The target was an HTH araC/xylS-type domain-containing protein from Bacillales.

Target sequence: MESGAFAAFEQIKSKLENAYMDHHRIEKMAEEYGISASYLRKLFLKYTGMGPKEYHMHIQNQQACRYLTFTDYPVREIAKLCGFYEEYHFSKMFKQLNGVSPTAYRSSQRTGE

Starting nanobody, numbered sequentially along the chain: EVQLLESGGGEVQPGGSLRLSCAASGFILSLFPMSWYRQAPGKQREWVSTIYVAGNTNYAESVKGRFTISRDNAKNTLYLQMSSLRAEDTAVYYCAKVAFLGPAKSEDGVDYWGQGTLVTVKP

The two are predicted to dock like this:
Amino acid sequence: MESGAFAAFEQIKSKLENAYMDHHRIEKMAEEYGISASYLRKLFLKYTGMGPKEYHMHIQNQQACRYLTFTDYPVREIAKLCGFYEEYHFSKMFKQLNGVSPTAYRSSQRTGE
Amino acid sequence: EVQLLESGGGEVQPGGSLRLSCAASGFILSLFPMSWYRQAPGKQREWVSTIYVAGNTNYAESVKGRFTISRDNAKNTLYLQMSSLRAEDTAVYYCAKVAFLGPAKSEDGVDYWGQGTLVTVKP
């Protein structure tokens, strides 16, 4: 029976969702909830199709899209608000996931809505 | 385990329309870029279209204005609506799951493929 491990997975997933701007050490989080990092990764793959670090970046990307759409904050500030030290890393991740730069994304959201 | 099951292929007259579906299981479809590829007889498999995580889309030049990629997150299903079909659109069409942070327009970024569904546009 894996109910305790599933509960740990859900708590960690919720933490990544709610504290997306924080730096998370996945190995430490798994240890704090009494499961191995390897097993935690298996649970994330089973239920989401991606590992916990990737899941965290997915949430950061969702929040970035909201900031780009609903605020005029500079891209540098949005990167910081989403937990990135460097705008370059943020912009690279954003383009890989969304196919366009943060600036181009913002422009597309502001035209014709 | 990840599975991608295409359907909706068939024979169609020039100018006609078809809608392809790709039912996904084993992952949450909306968390990944998803693509359609196609392979005509004797040719290399080529990128057709991608829908990205945020829902924005991109298309190969040869299909712009005629094809529309979409998804239904509640059904975990990817679609390709094809209109104004031409003979050169005849191919096996593949649903492709792009790896997280993988290159979305390159087969190098694809971690799972469907089996493919044949679309034949009659002469």

All structures and binding outcomes described here were computed rather than measured.

## Phenylalanine at 101

The first variant put phenylalanine in place of Leu101, a CDR3 residue that lay against the target's Met57, Gln96 and Leu97. The change seemed to hurt predicted binding badly, and the starting design remained the template. No reliable complex emerged, perhaps because the larger, rigid ring did not fit between these helical residues.

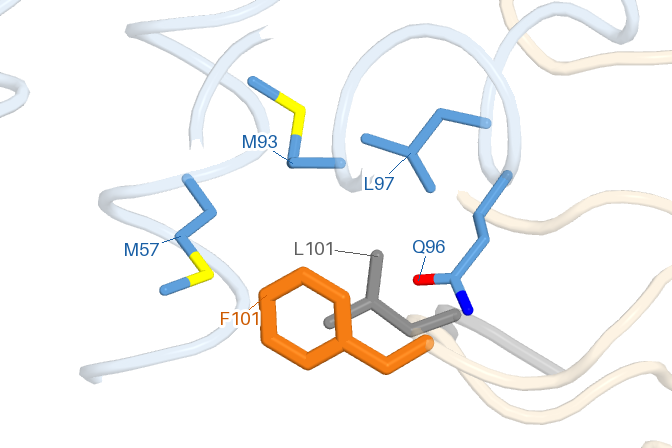
Phenylalanine (orange) in place of Leu101 (gray), with target residues Met57, Met93, Gln96 and Leu97 in blue. Throughout, dashed lines are the polar contacts of just the one model drawn; only those that persist from model to model count as bonds in the text.

## Histidine at 100

Histidine went in place of Phe100, whose ring reached from CDR3 to the target's Met50, Glu54, Met57, His58 and Leu97. This variant's predicted affinity decreased sharply. It could not be placed with confidence, which suggested that a smaller, polar ring was a poor match for the methionines and leucine.

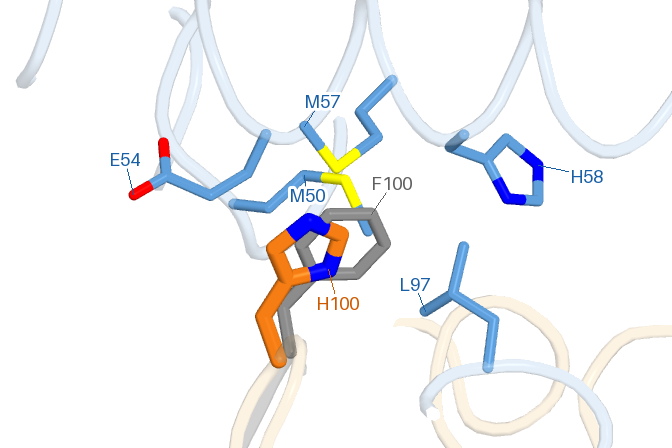
Histidine in place of Phe100, with target Met50, Glu54, Met57, His58 and Leu97.

## Serine at 52

In CDR2, serine was tried in place of Tyr52, which rested on the target's Leu97, Asn98 and Gly99, where a helix gave way to a loop. The prediction marked this replacement as strongly affinity-reducing. The binding orientation became uncertain, probably because serine was too short to cover that surface.

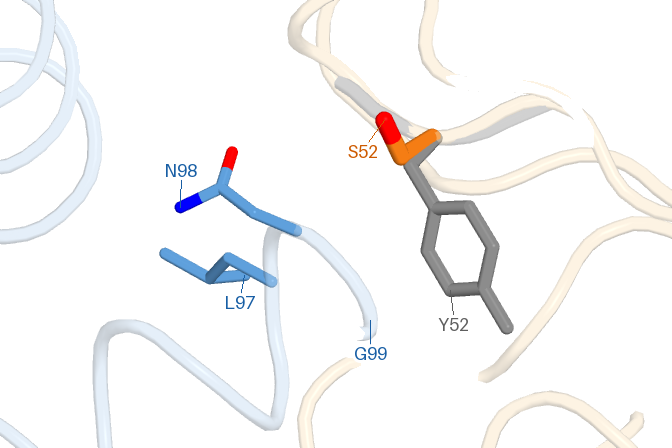
Serine in place of Tyr52, overlaid on the template's pose, with target Leu97, Asn98 and Gly99.

## Glutamine at 101

Glutamine in place of Leu101 altered the side chain touching the target's Met57, Gln96 and Leu97. In the model, the change appeared to do serious harm. There was no dependable structure to inspect, but burying a polar amide against methionine and leucine would probably be costly.

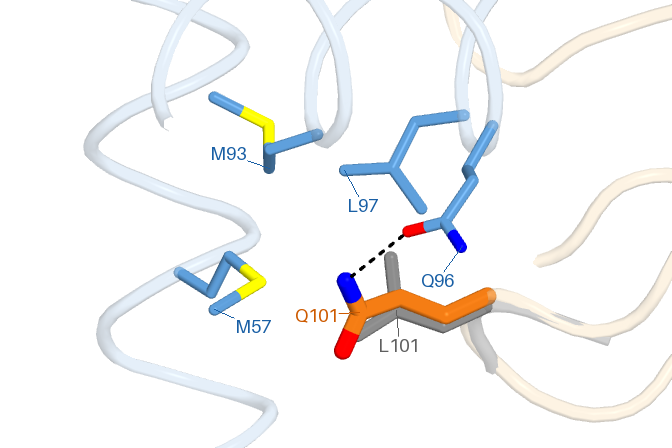
Glutamine in place of Leu101, with target Met57, Met93, Gln96 and Leu97.

## Isoleucine at 56

This variant had isoleucine in place of Asn56, a CDR2 residue that hydrogen-bonded to the backbone of the target's Asn98. Its computed affinity increased, and it became the template.

Ile56 gave up the hydrogen bond and settled against the target's Val100, while the binder's Leu31 lost touch with target Thr48. A nonpolar contact with valine may have been worth more than a hydrogen bond that had to compete with water.

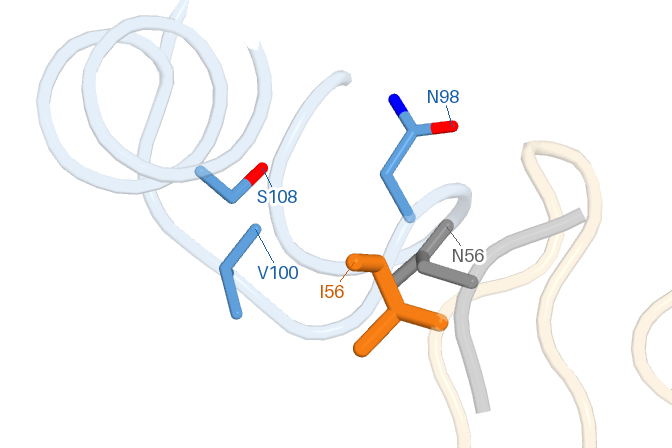
Isoleucine in place of Asn56, with target Asn98, Val100 and Ser108.

## Tyrosine at 31

In CDR1, tyrosine went in place of Leu31, which now touched the target's Met50 and His58. The replacement was predicted to be strongly affinity-enhancing, and it joined Ile56 in the template.

Tyr31 met the same residues, so the identity of its partners did not explain the gain. A broad aromatic ring plausibly fitted the methionine sulfur and the histidine ring better than leucine had.

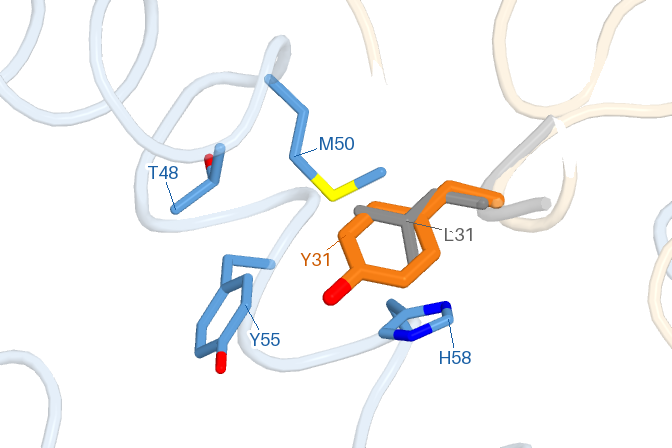
Tyrosine in place of Leu31, with target Thr48, Met50, Tyr55 and His58.

## Arginine at 32

Next came arginine in place of Phe32, the neighboring CDR1 residue, which leaned on the target's Met50. The change seemed to hurt modelled binding and was not kept. Arg32 formed a hydrogen bond to the backbone of target Gly49 but no longer rested on Met50, and the polar bond apparently did not repay the lost packing.

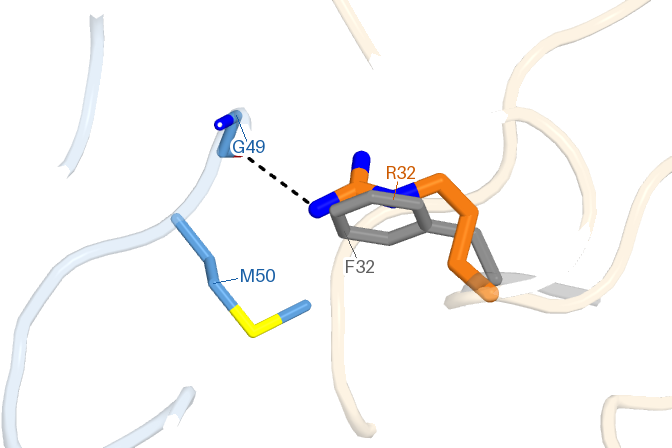
Arginine in place of Phe32, with target Gly49 and Met50.

## Leucine at 31, threonine at 100

Leucine in place of Tyr31 was paired with threonine in place of Phe100. Both rings had touched the target's Met50 and His58, and Phe100 also reached Glu54, Met57 and Leu97. The variant's expected affinity fell steeply.

No convincing pose was found. Leu31 had already been predicted to be much weaker than tyrosine, but it had still supported a defined complex, so the small, polar threonine probably added to the damage.

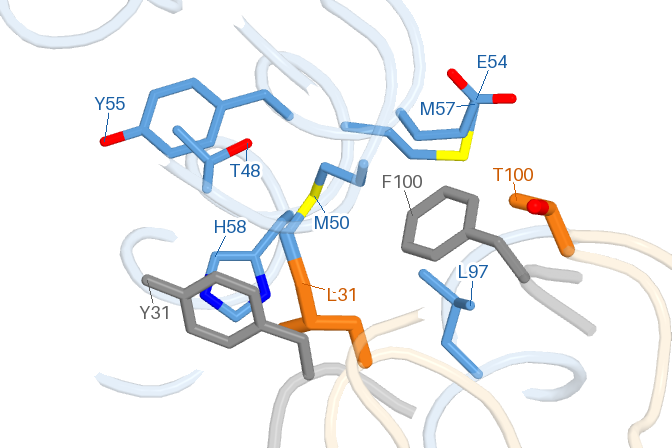
Leucine in place of Tyr31 and threonine in place of Phe100, with target residues including Met50, Met57, His58 and Leu97.

## Proline at 53

Proline was put in place of Val53, a CDR2 residue that both touched the target's Leu97 and shared a main-chain hydrogen bond with it. The calculation classed this as severely affinity-reducing.

Pro53 only grazed Leu97, and the hydrogen bond was gone. The binder's Tyr52 also left Leu97, Ala54 lost its backbone bond to target Asn98, and Leu101 parted from target Met93. New contacts, from Phe32 to target Gly49 and a backbone bond from Leu101 to target Gln96, did not compensate. Proline lacks an amide hydrogen and restricts the backbone, so it likely disturbed the seating of CDR2.

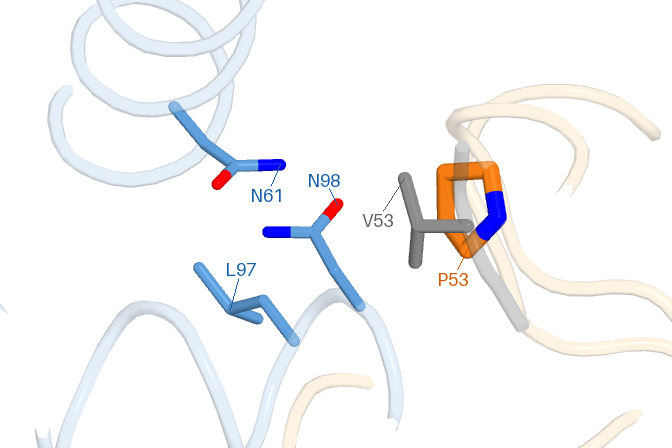
Proline in place of Val53, with target Asn61, Leu97 and Asn98.

## Glutamine at 52

Glutamine was tried in place of Tyr52, the ring lying across the target's Leu97, Asn98 and Gly99. The change looked very damaging to predicted binding. The complex was left poorly defined, suggesting that a flexible polar chain, though longer than serine, could not stand in for a flat ring.

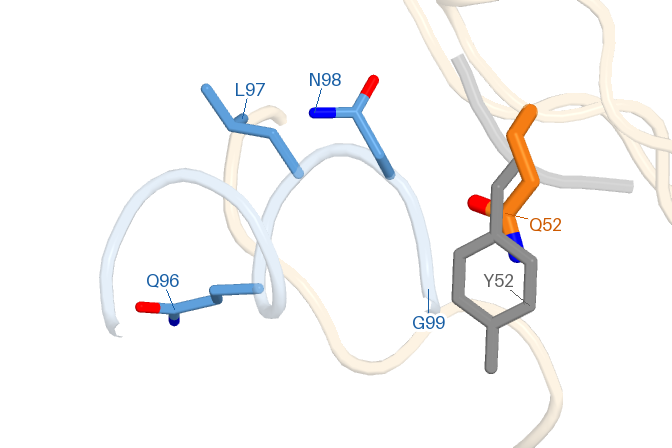
Glutamine in place of Tyr52, with target Gln96, Leu97, Asn98 and Gly99.

## Valine at 52

Another variant set valine in place of Tyr52, facing the same target stretch from Leu97 to Gly99. Its modelled affinity dropped a long way. No trustworthy pose resulted. Hydrophobicity alone was apparently not enough, and the position probably needed the reach and breadth of tyrosine.

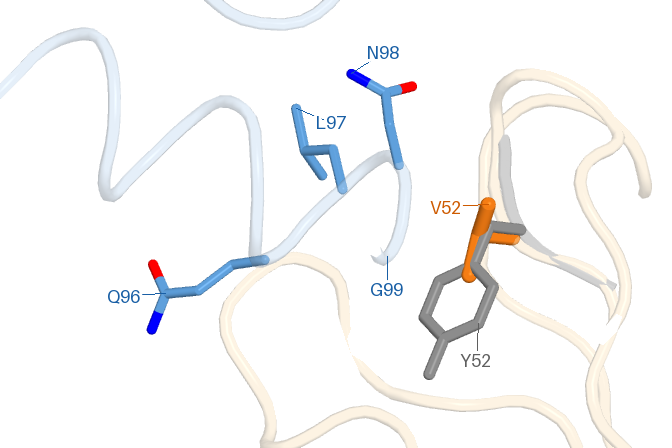
Valine in place of Tyr52, superimposed on the template's pose, with target Gln96, Leu97, Asn98 and Gly99.

## Histidine at 31, threonine at 52

Here histidine stood in place of Tyr31, which had contacted the target's Met50 and His58, and threonine in place of Tyr52, which had covered target Leu97 to Gly99. The pair was computed to be strongly affinity-reducing.

The nanobody had no clear placement. The replacements could not be separated, although the result resembled every earlier loss of the Tyr52 ring.

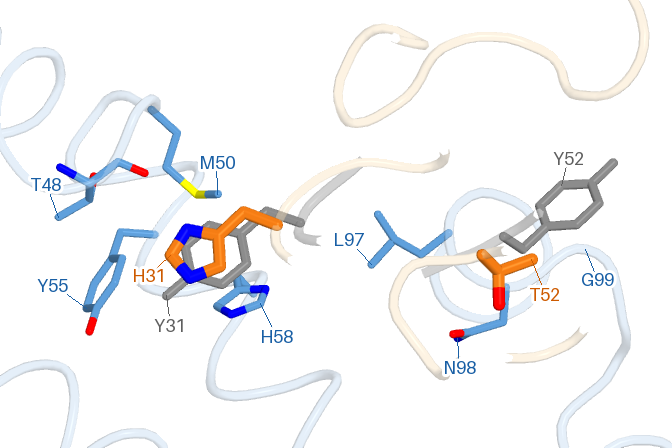
Histidine in place of Tyr31 and threonine in place of Tyr52, with target residues including Met50, His58, Leu97 and Asn98.

## Leucine at 31, isoleucine at 57

Leucine in place of Tyr31 came with isoleucine in place of Thr57. The tyrosine had rested on the target's Met50 and His58, whereas the CDR2 threonine made no lasting contact. Together the changes seemed to hurt predicted binding greatly.

Leu31 touched target Thr48, Met50 and His58, Ile57 found no steady partner, and the binder's Ala54 lost its backbone bond to target Asn98. Undoing the earlier gain at position 31 could account for the drop, leaving the effect of Ile57 unknown.

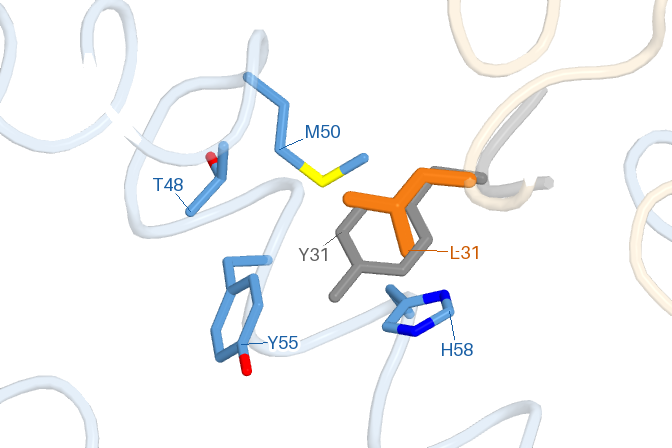
Leucine in place of Tyr31, with target Thr48, Met50, Tyr55 and His58.

## Histidine at 31, leucine at 32

This variant carried histidine in place of Tyr31 and leucine in place of Phe32. Both old rings had touched the target's Met50, and the tyrosine also met His58. Predicted affinity decreased by a wide margin.

His31 kept the tyrosine's partners, but Leu32 made no stable contact, and the binder's Phe100 came away from target Met50 and His58. Its Pro33 gained a contact with target Leu97, and Leu101 a backbone bond to target Gln96. The larger CDR1 rings may have helped hold Phe100 in position, though neither replacement could be blamed alone.

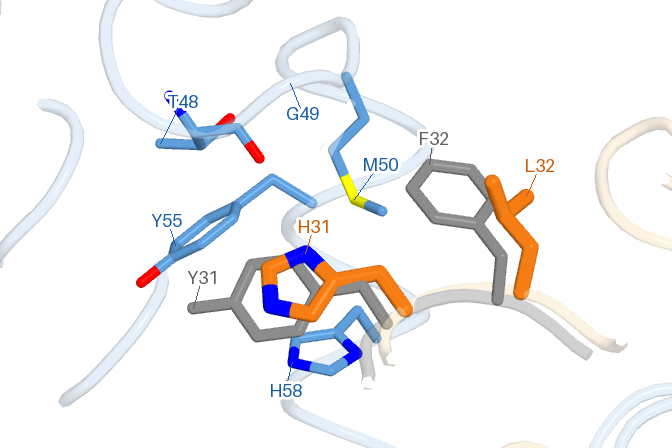
Histidine in place of Tyr31 and leucine in place of Phe32, with target Thr48, Gly49, Met50, Tyr55 and His58.

## Leucine at 31, valine at 52

Leucine went in place of Tyr31, beside the target's Met50 and His58, and valine in place of Tyr52, over target Leu97 to Gly99. The model rated the combination heavily affinity-reducing. It gave no reliable bound structure. Each residue had separately fared much worse than tyrosine, and apparently neither rescued the other.

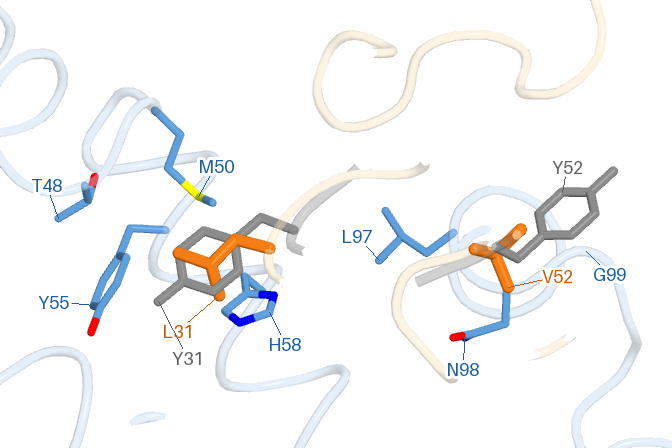
Leucine in place of Tyr31 and valine in place of Tyr52, with target residues including Met50, His58, Leu97 and Asn98.

## Arginine at 100

Arginine was introduced in place of Phe100, which sat among the target's Met50, Glu54, Met57, His58 and Leu97. The change appeared to weaken computed binding drastically.

Arginine might in principle have paired with Glu54, but no credible pose emerged. As with histidine, the likely difficulty was a polar group on a surface better suited to a nonpolar ring.

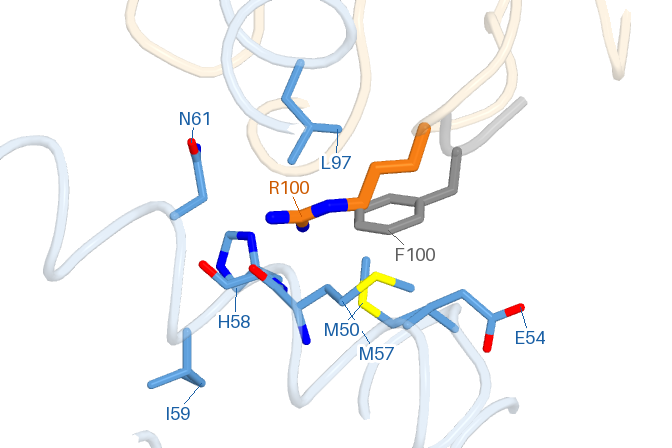
Arginine in place of Phe100, overlaid on the template's pose, with target residues including Met50, Glu54, Met57, His58 and Leu97.

## Lysine at 58, aspartate at 103

Lysine in place of Asn58 in CDR2 was combined with aspartate in place of Pro103 in CDR3. Neither old residue had touched the target consistently. The variant's predicted affinity increased, and both replacements entered the template.

Lys58 hydrogen-bonded to the backbone of target Gly99, and the binder's Leu101 gained a backbone bond to target Gln96, while Asp103 had no regular partner. Lysine's longer reach offered the simplest explanation, but removing the proline might also have let CDR3 settle, so the credit could not be assigned.

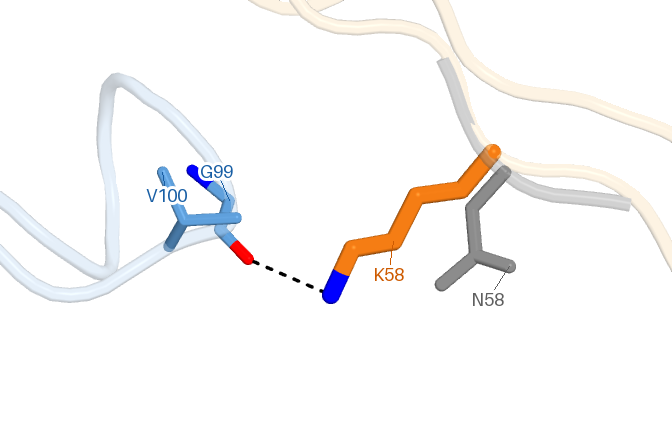
Lysine in place of Asn58, with target Gly99 and Val100.

## Tyrosine at 100

Tyrosine in place of Phe100 added a hydroxyl to the ring that contacted the target's Met50, Glu54, Met57, His58 and Leu97. The replacement was predicted to be affinity-reducing and was not retained.

Tyr100 hydrogen-bonded to the backbone of target Glu54 and still lay against Glu54, Met57 and Leu97, but it lost Met50 and His58. Accommodating the hydroxyl probably shifted the ring off part of its seat.

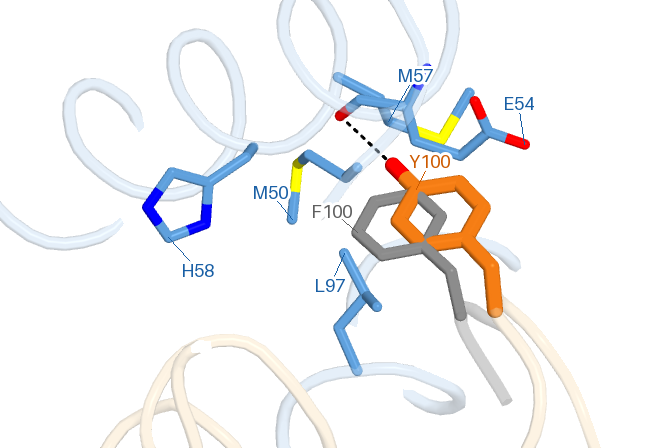
Tyrosine in place of Phe100, with target Met50, Glu54, Met57, His58 and Leu97.

## What the predictions favored

The best design carried tyrosine in place of Leu31, isoleucine in place of Asn56, lysine in place of Asn58 and aspartate in place of Pro103. It was predicted to bind far better than the starting nanobody, with a confidently modelled interface.

Final sequence: EVQLLESGGGEVQPGGSLRLSCAASGFILSYFPMSWYRQAPGKQREWVSTIYVAGITKYAESVKGRFTISRDNAKNTLYLQMSSLRAEDTAVYYCAKVAFLGDAKSEDGVDYWGQGTLVTVKP

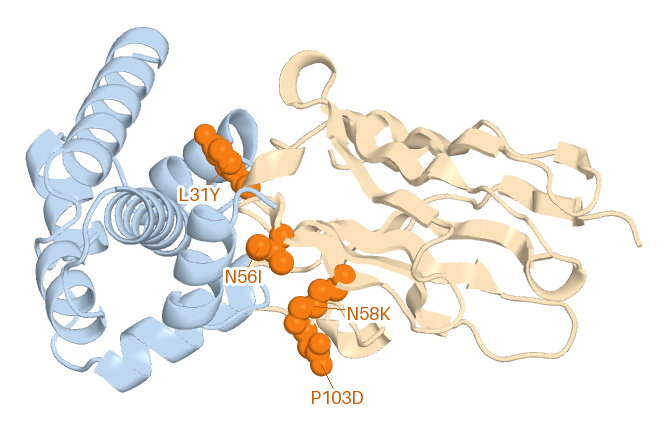
The whole final complex, with the target pale blue, the binder pale orange and the side chains that differ from the start as orange spheres.

The predictions favored aromatic rings around the target's Met50 and His58: tyrosine at binder position 31, which in the final complex also touched target Tyr55, and phenylalanine at 32 and 100. Position 101 preferred leucine to either a ring or an amide against target Met57, Met93, Gln96 and Leu97.

Along the target's Leu97 to Val100, they favored tyrosine at binder position 52 and a backbone at 53 and 54 free to hydrogen-bond with target Leu97 and Asn98. A nonpolar isoleucine suited position 56, beside target Val100 and Tyr105. Lysine at 58 reached target Gly99, although its predicted benefit was seen only together with Asp103.

The changes to avoid, on these predictions, were smaller side chains at 31 or 52, proline at 53, and polar or charged groups at 32, 100 or 101. At 32 and 100, even a new hydrogen bond did not appear to make up for lost ring packing.